Biochemist: The bacterial endoribonuclease YbeY poses a mixed problem at this site. Greasy side chains, several of them phenylalanines, sit among strands and loops rich in acids, with a few lysines and an arginine on a nearby helix. A binder has to cover the grease and still answer the charges. Here is the target chain: MKLELDINADSRYSFDRKRVRAALEKVLLEQGMKEGKIKISLSVVGERKIKELEKKFFGRDEVTDVLSFPMQEGEVVPEDEDGINLGDIVICYPQAKRQAMQWNKLLDEEIEFLASHGLLHLLGIHHE
And here is the 92-residue minibinder we start from: SVHEEIRAILKAAAEARRKGIPGQPSAGHHAMVIALQFPDVPTDELERHARRAVEELKREYAGSPAAVRFLNSFMRTHEKLMEMARRAGGNN

This is the structural model for those sequences.
């Protein structure tokens, strides 16, 4: 399995990208995705952007910590030369920072958690 | 115009693929950026503009399989985003 992770973040949103990649690879392996090229986009954004996404695509006008935009629904889209596109994960950096402080965690730990959570949603796996 | 702006964004991305320039943002990223760039454009109208731009560029870049794959991937992602937007707004 080869993960192609496209990370898009404003330079002011600093976090440990290697930790995020490792966490996503672990989830993919745990979920049995052991073969082929897997593509995921991760965007790290501010409150304004994620509120706009939440409103437009989910019908709520509020800030949230993570959103997922799955490209696989029920059936696996046939693989092309560029691999299987699972979709996009969007993390709100200010909200993640507040949540890390609230729960006495490192910011990188919270971003890793939110990214992993977002990936489970891309795979259609609900969590509790 | 909306069509010209979308076409310019997609053309730059398709050209980078034709030239083999590494490290380009994904088709999904471009679809998300475009979906947010025109907040006052109705979902159906935005999709029509995007489809027109993609079809025009697919003809222009027909000689580049990489560019065509990007354009197809963009259109597929864009269509899914527009479907999500319509469901969220009850066929807005």

Structural biologist: One caution applies throughout: the structures and the binding outcomes are all computed, not measured, and any of them may be mistaken. In the starting model, binder helices 2 and 4 cover the target's Phe57, Phe58 and Phe69, while the loop before helix 2 reaches the target's Asp6.

Biochemist: Take the first mutant, p.His29Thr on helix 2 with p.Lys80Arg on helix 4. Does the pair reduce the binder's affinity for the target?

Structural biologist: Yes, it is predicted to reduce it, so the starting design stays. There, His29 packs against the target's Asn8 and Lys80 lies along the target's Met71. The mutant's placement is too uncertain to read new contacts. Threonine is smaller than histidine and may cover Asn8 less well, but the pair can't be separated.

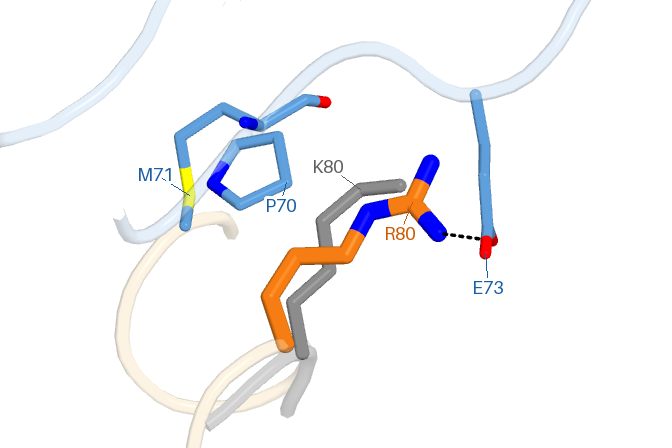
Close-up of p.Lys80Arg near the target's Pro70, Met71 and Glu73, with the old side chain gray, the new one orange and the target's residues blue. Dashes in these pictures mark polar contacts in a single prediction; the text counts only contacts that most of the models share.

Biochemist: Next, two helix 4 mutations, p.Thr77Ile and p.Leu81Tyr. Do they render the binder less effective at binding the target?

Structural biologist: Yes, less effective, by prediction, and the starting design is kept again. Its Thr77 touches the target's Met71, and its Leu81 packs on Phe57 and Phe69. The mutant has no reliably modelled pose, so the contacts don't tell us which change hurts, or why.

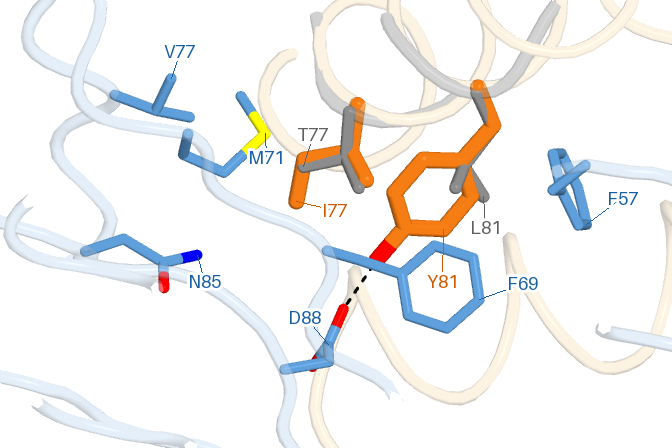
Close-up of p.Leu81Tyr and p.Thr77Ile, with the target's Phe57, Phe69, Met71 and Asp88 among the residues drawn.

Biochemist: The same two positions, now as p.Thr77Asn and p.Leu81Lys. Is this a gain-of-affinity pair?

Structural biologist: Yes, predicted affinity improves, and this mutant becomes the best design so far. Asn77 stays on the target's Met71. Lys81 still lies against Phe57 and Phe69, and adds a salt bridge to the target's Asp88. That new charge pairing probably helps, enough to offset a lost hydrogen bond from Ser26 to the target's Ser41 and lost packing of Met32 on Phe69. Asn77's own share is unknown.

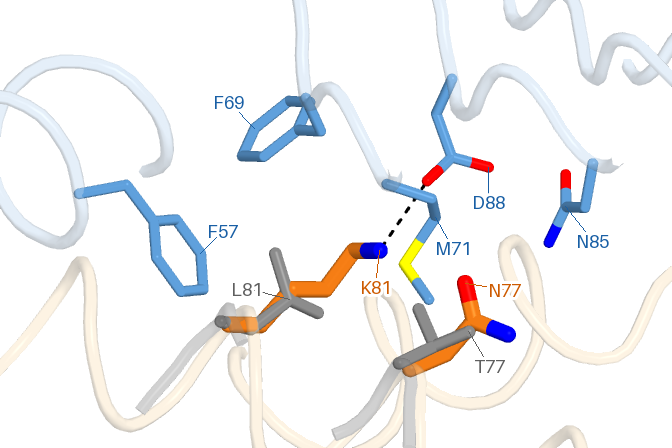
Close-up of p.Leu81Lys and p.Thr77Asn beside the target's Phe57, Phe69, Met71, Asn85 and Asp88.

Biochemist: Here's a claim: the variant with p.Met32Leu on helix 2 and p.Ala85Trp on helix 4 is a better binder than the best design so far. Agree or disagree?

Structural biologist: Disagree; it is predicted to bind worse, and it is dropped. Met32 rests on the target's Leu53 and Val90, whereas Leu32 shifts to Phe69. Trp85 touches the same target residues as Ala85 did, Lys56 and Phe57. All that extra bulk finds no new partner, which may be part of the trouble, though the two changes aren't tested apart.

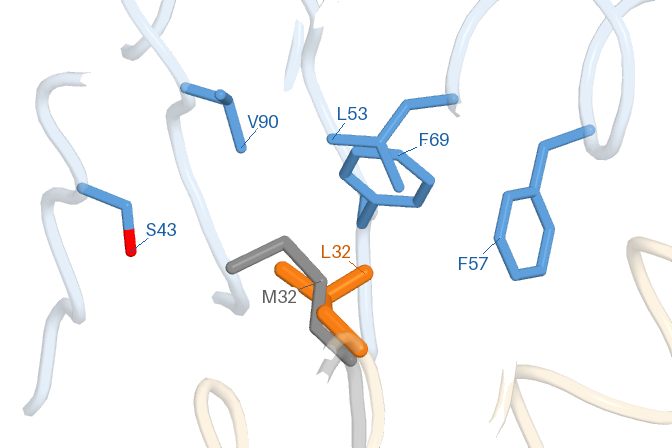
Close-up of p.Met32Leu, with the target's Ser43, Leu53, Phe57, Phe69 and Val90.

Biochemist: Now a single mutation at the start of helix 2, p.His29Tyr. Does it reduce the binder's affinity for the target?

Structural biologist: No, the prediction is that it raises it, so p.His29Tyr is carried forward. His29 both packs on the target's Asn8 and hydrogen-bonds to it; Tyr29 keeps only the packing. Nearby, Met32 trades the target's Leu53 for Phe69, and Ala35 loses a backbone hydrogen bond to Lys56. The contact list doesn't really account for the gain; tyrosine's larger ring may simply cover more surface.

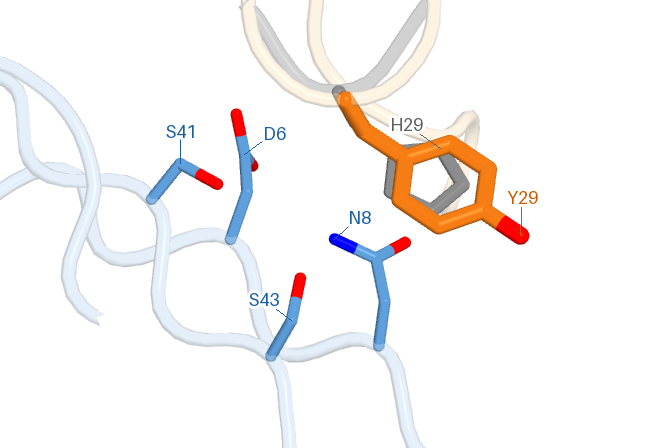
Close-up of p.His29Tyr, with the target's Asp6, Asn8, Ser41 and Ser43.

Biochemist: What about p.Arg17Lys on helix 1 with p.Met75Leu on helix 4? Do they render the binder less effective?

Structural biologist: No; about equally effective, as predicted, so the best design so far stands. Neither position has a steady contact with the target before or after. Both swaps are also conservative, one keeping the positive charge and the other the greasy character, which fits the flat result.

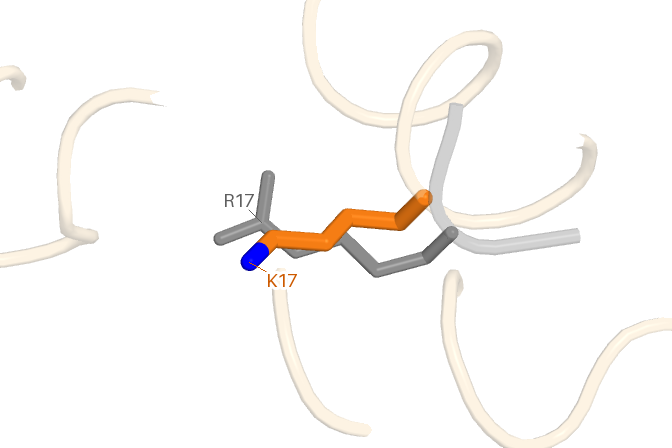
Close-up of p.Arg17Lys, with no target residue close enough to be drawn.

Biochemist: Then p.Thr43Phe on helix 3, together with p.Asn77Ala on helix 4. Is that a gain-of-affinity combination?

Structural biologist: No, it is predicted to reduce affinity, and it isn't kept. Phe43 does gain packing on the target's Lys56 and Phe57, where Thr43 has only a glancing touch on Lys56. Ala77, however, nearly loses the target's Met71, which Asn77 covers. The shorter side chain may cost more than the new ring returns, but that is a guess about a pair.

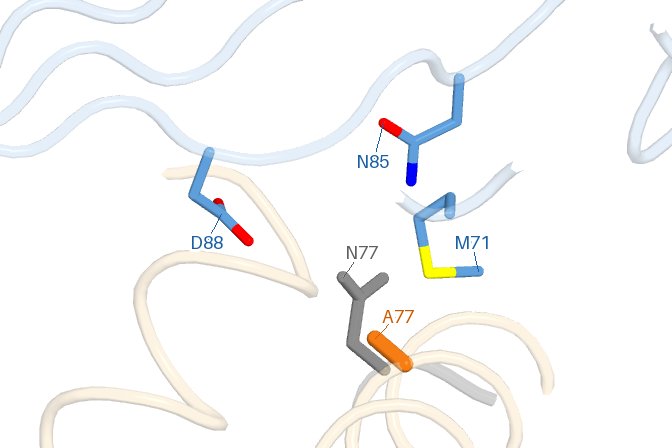
Close-up of p.Asn77Ala, with the target's Met71, Asn85 and Asp88.

Biochemist: Claim: the p.Lys80Trp variant, a single change on helix 4, is a better binder than the best design so far. Agree or disagree?

Structural biologist: Disagree; it is predicted to bind far worse, and we stay where we were. Lys80 packs on the target's Met71 and forms a salt bridge with Glu73. The mutant's pose can't be trusted in detail, but tryptophan carries no positive charge to offer Glu73, a likely reason for the fall.

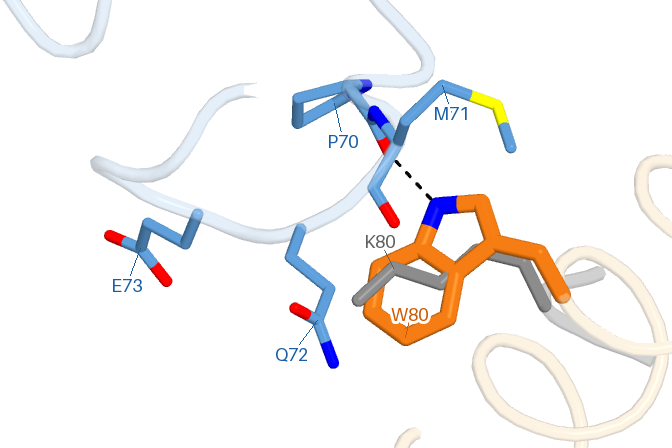
Close-up of p.Lys80Trp, with the target's Pro70, Met71, Gln72 and Glu73.

Biochemist: Does p.Pro25Thr, in the loop before helix 2, combined with p.Met32Gln reduce the affinity?

Structural biologist: Yes, it reduces it greatly in the predictions, and the mutant is discarded. Pro25 only grazes the target's Asn8, while Met32 sits on Phe69 and Val90. No dependable pose emerges for the mutant. Putting a polar glutamine over that greasy pair is the likelier fault, but this mutant alone can't show it.

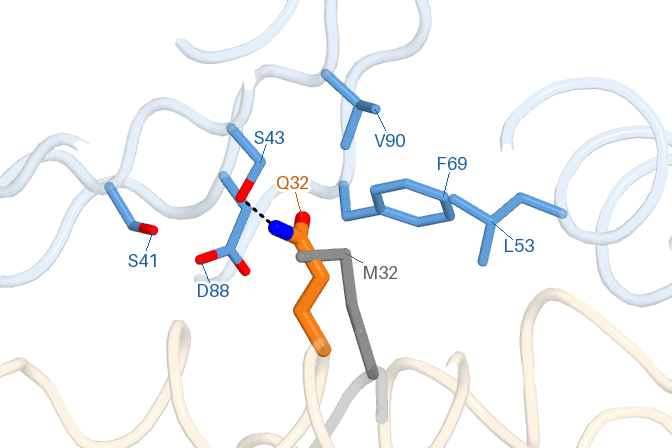
Close-up of p.Met32Gln from the double mutant, with the target's Leu53, Phe69, Asp88 and Val90 among the residues drawn.

Biochemist: So test p.Met32Gln by itself. Does it render the binder less effective?

Structural biologist: Yes, less effective, according to the prediction, so Met32 stays. Gln32 gives up the target's Phe69 and Val90 and rests on Asp88 instead. The whole binder shifts, and Tyr29 gains contact with the target's Asp6, yet the balance is still a loss. Swapping a greasy contact for a polar one plausibly explains it. The drop is smaller than for the double mutant, so p.Pro25Thr may do harm of its own.

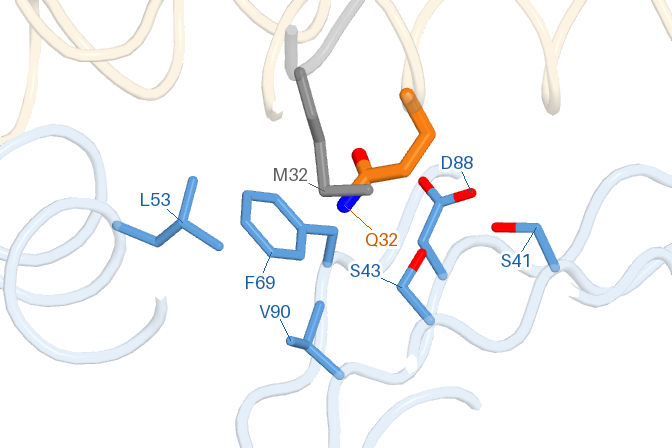
Close-up of p.Met32Gln as a single mutation, with the target's Leu53, Phe69, Asp88 and Val90 among the residues drawn.

Biochemist: Is p.Met32Tyr, paired with p.Ala88Leu near the end of helix 4, a gain-of-affinity change?

Structural biologist: No, predicted affinity falls sharply, and neither mutation is carried on. In the best design so far, Met32 covers the target's Phe69 and Val90, and Ala88 nestles on Phe57 and Phe58. Both replacements are larger and may not fit, but with no firm pose for the mutant, that remains a guess.

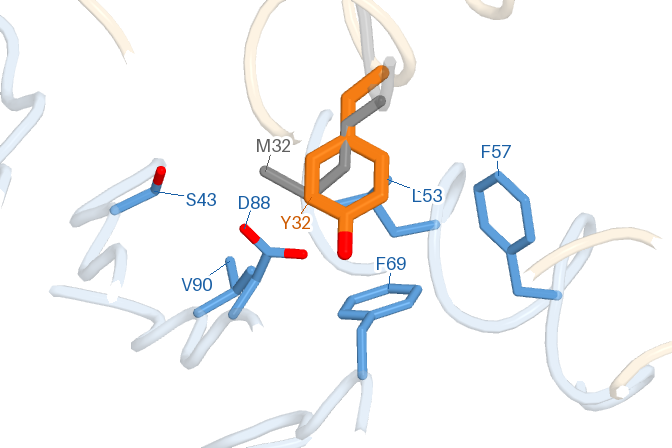
Close-up of p.Met32Tyr laid onto the earlier design's pose, with the target's Leu53, Phe57, Phe69, Asp88 and Val90 among the residues drawn.

Biochemist: Claim: p.His49Leu on helix 3 with p.Ala88Pro on helix 4 makes a better binder than the best design so far. Agree or disagree?

Structural biologist: Disagree; it is predicted to bind worse, and the previous design is retained. Position 49 has no steady contact with the target either way. Pro88 holds on to the target's Phe58 but loses Phe57, and the pose shifts. Proline fits poorly within a helix, so it is the likelier culprit, even though Asn77 gains a hydrogen bond to the target's Asn85.

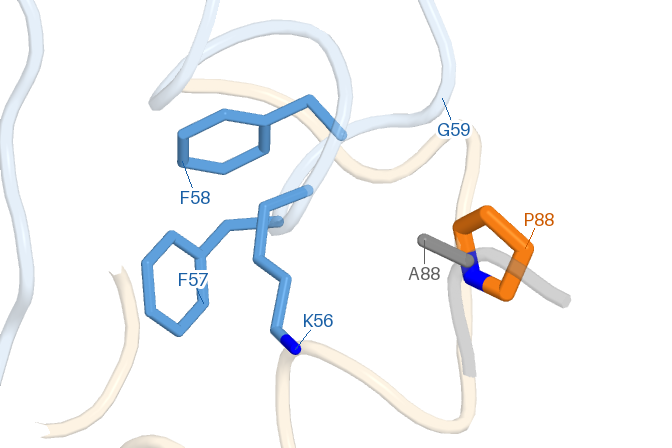
Close-up of p.Ala88Pro, with the target's Lys56, Phe57, Phe58 and Gly59.

Biochemist: Does p.Thr43Ile on helix 3, with p.Met84Tyr on helix 4, reduce the binder's affinity?

Structural biologist: No, it is predicted to raise it, and the double mutant becomes the best design so far. Met84 packs on the target's Phe58 and Phe69. Tyr84 covers those plus Phe57 and Pro70, and its side chain hydrogen-bonds to the backbone of Pro70. An aromatic ring with a polar end suits that spot, which probably drives the gain. Ile43 loses Thr43's faint touch on Lys56, and its own effect is untested.

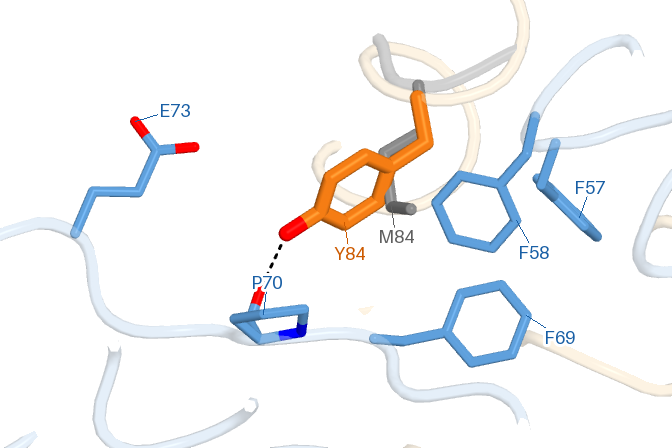
Close-up of p.Met84Tyr, with the target's Phe57, Phe58, Phe69, Pro70 and Glu73.

Biochemist: Two more tyrosines, then: p.Leu36Tyr on helix 2 and p.Asn77Tyr on helix 4. Do they render the binder less effective?

Structural biologist: Yes, much less effective in the predictions, so both are left out. Leu36 packs on the target's Glu52, Leu53 and Lys56; Asn77 packs on Met71 and hydrogen-bonds to Asn85. Tyrosine is bulkier than either and may crowd these places, but the mutant's pose is too unsure to confirm that or to divide the blame.

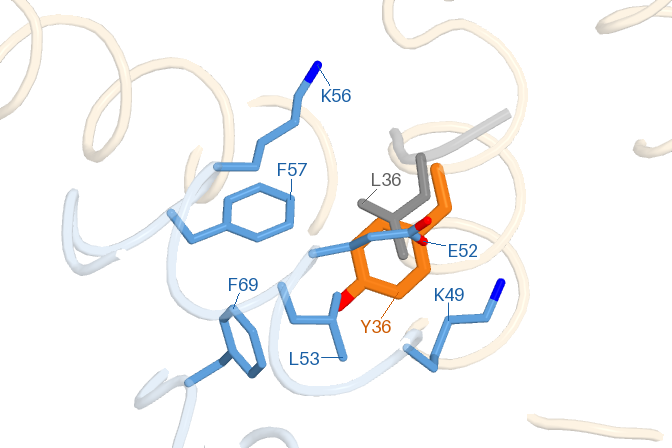
Close-up of p.Leu36Tyr laid onto the earlier design's pose, with the target's Lys49, Glu52, Leu53 and Lys56 among the residues drawn.

Biochemist: Back to position 80 with p.Lys80Leu. Is it a gain-of-affinity substitution?

Structural biologist: No, it is predicted to reduce affinity severely, and Lys80 remains. This time the pose is readable. Leu80 still packs on the target's Met71, but the salt bridge to Glu73 is gone, and Arg87's salt bridge to the same glutamate goes with it. Losing positive charge beside an acid is the probable cause.

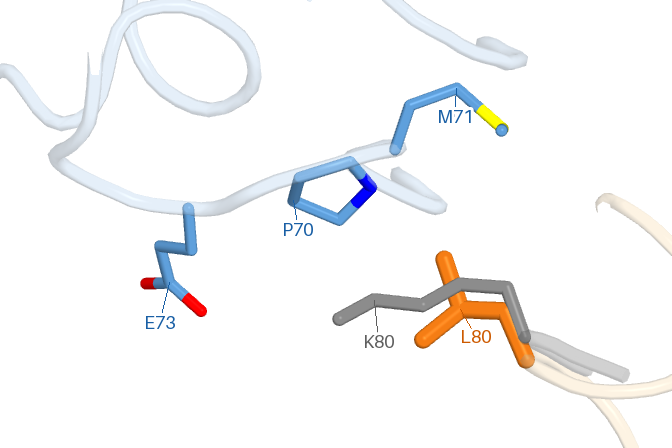
Close-up of p.Lys80Leu, with the target's Pro70, Met71 and Glu73.

Biochemist: Claim: the p.Leu36Glu variant is a better binder than the best design so far. Agree or disagree?

Structural biologist: Disagree; it is predicted to bind far worse, and it goes no further. Glu36 does form a salt bridge with the target's Lys49 and still touches Leu53. But it also brings a negative charge close to the target's Glu52, and that repulsion, along with the loss of a greasy side chain, likely outweighs the new bridge.

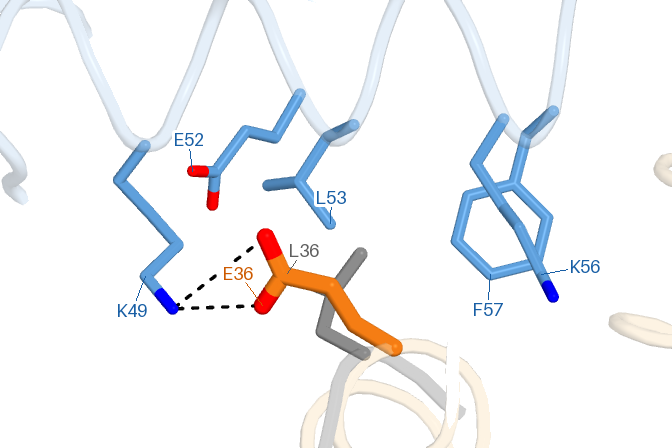
Close-up of p.Leu36Glu, with the target's Lys49, Glu52, Leu53, Lys56 and Phe57.

Biochemist: And p.Ala35Val on helix 2 with p.Pro39Ile in the loop after it: does the pair reduce the affinity?

Structural biologist: No, the prediction is that it raises it, and the pair is kept. Val35 stays on the target's Phe57, as Ala35 was. Pro39 has no steady contact, whereas Ile39 packs on Glu52 and Leu53 and its backbone hydrogen-bonds to Lys56. That added greasy contact may help, but the whole pose also shifts: Arg17 now reaches the target's Glu81 in a salt bridge, while Leu36 lets go of Glu52 and Lys56. The credit can't be assigned to one mutation.

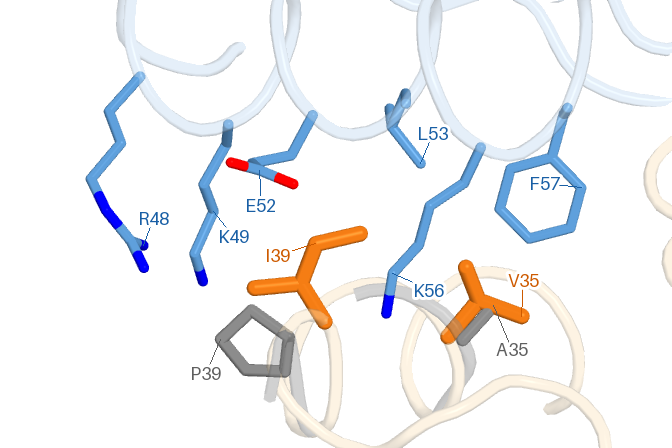
Close-up of p.Pro39Ile and p.Ala35Val, the old binder laid onto the new pose, with the target's Arg48, Lys49, Glu52, Leu53, Lys56 and Phe57.

Biochemist: So which design finishes on top?

Structural biologist: This last mutant does, and it is predicted to bind far better than the starting design. It carries p.His29Tyr, p.Ala35Val, p.Pro39Ile, p.Thr43Ile, p.Thr77Asn, p.Leu81Lys and p.Met84Tyr. Its sequence is: SVHEEIRAILKAAAEARRKGIPGQPSAGYHAMVIVLQFIDVPIDELERHARRAVEELKREYAGSPAAVRFLNSFMRNHEKKMEYARRAGGNN

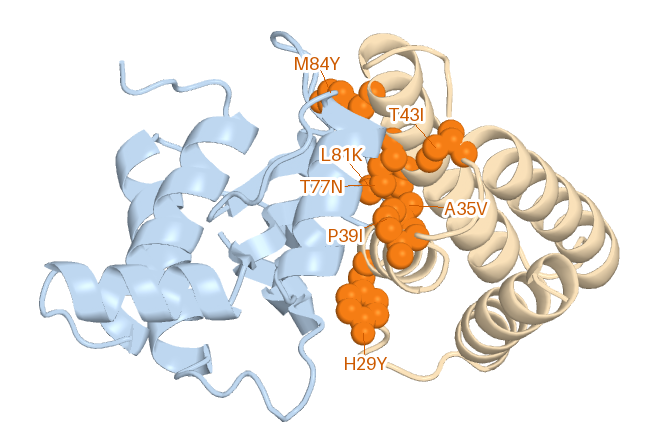
The whole final complex, with the target pale blue, the binder pale orange and the side chains that differ from the start shown as orange spheres.

Biochemist: What, then, does this target want from a binder?

Structural biologist: On helix 2, the predictions favor grease at positions 32 and 36. Met32 covers the target's Leu53, Phe69 and Val90, and glutamine there hurts on its own; leucine and tyrosine appear only in losing pairs. Leu36 sits by Leu53, and glutamate there is very costly. At position 29, tyrosine beats histidine against Asn8.

Biochemist: And helix 4?

Structural biologist: It needs positive charge set among its packing residues. Lys80 answers the target's Glu73, and both uncharged replacements, tested singly, fail badly; arginine is unsettled, seen only in a losing pair. Lys81 pairs with Asp88, and Tyr84 covers the phenylalanines and Pro70, though each arrives with a partner mutation. Asn77 looks suited to Met71 and Asn85, since isoleucine, alanine and tyrosine all sit in losing pairs. Small alanines at 85 and 88 seem to fit against Phe57, with the same doubt.

Biochemist: What should be avoided?

Structural biologist: Polar or acidic side chains over the greasy patch, loss of the lysine facing Glu73, and, more tentatively, added bulk where helix 4 lies close to the phenylalanines. Ile39 and Val35 look worth keeping together, as they haven't been tested apart.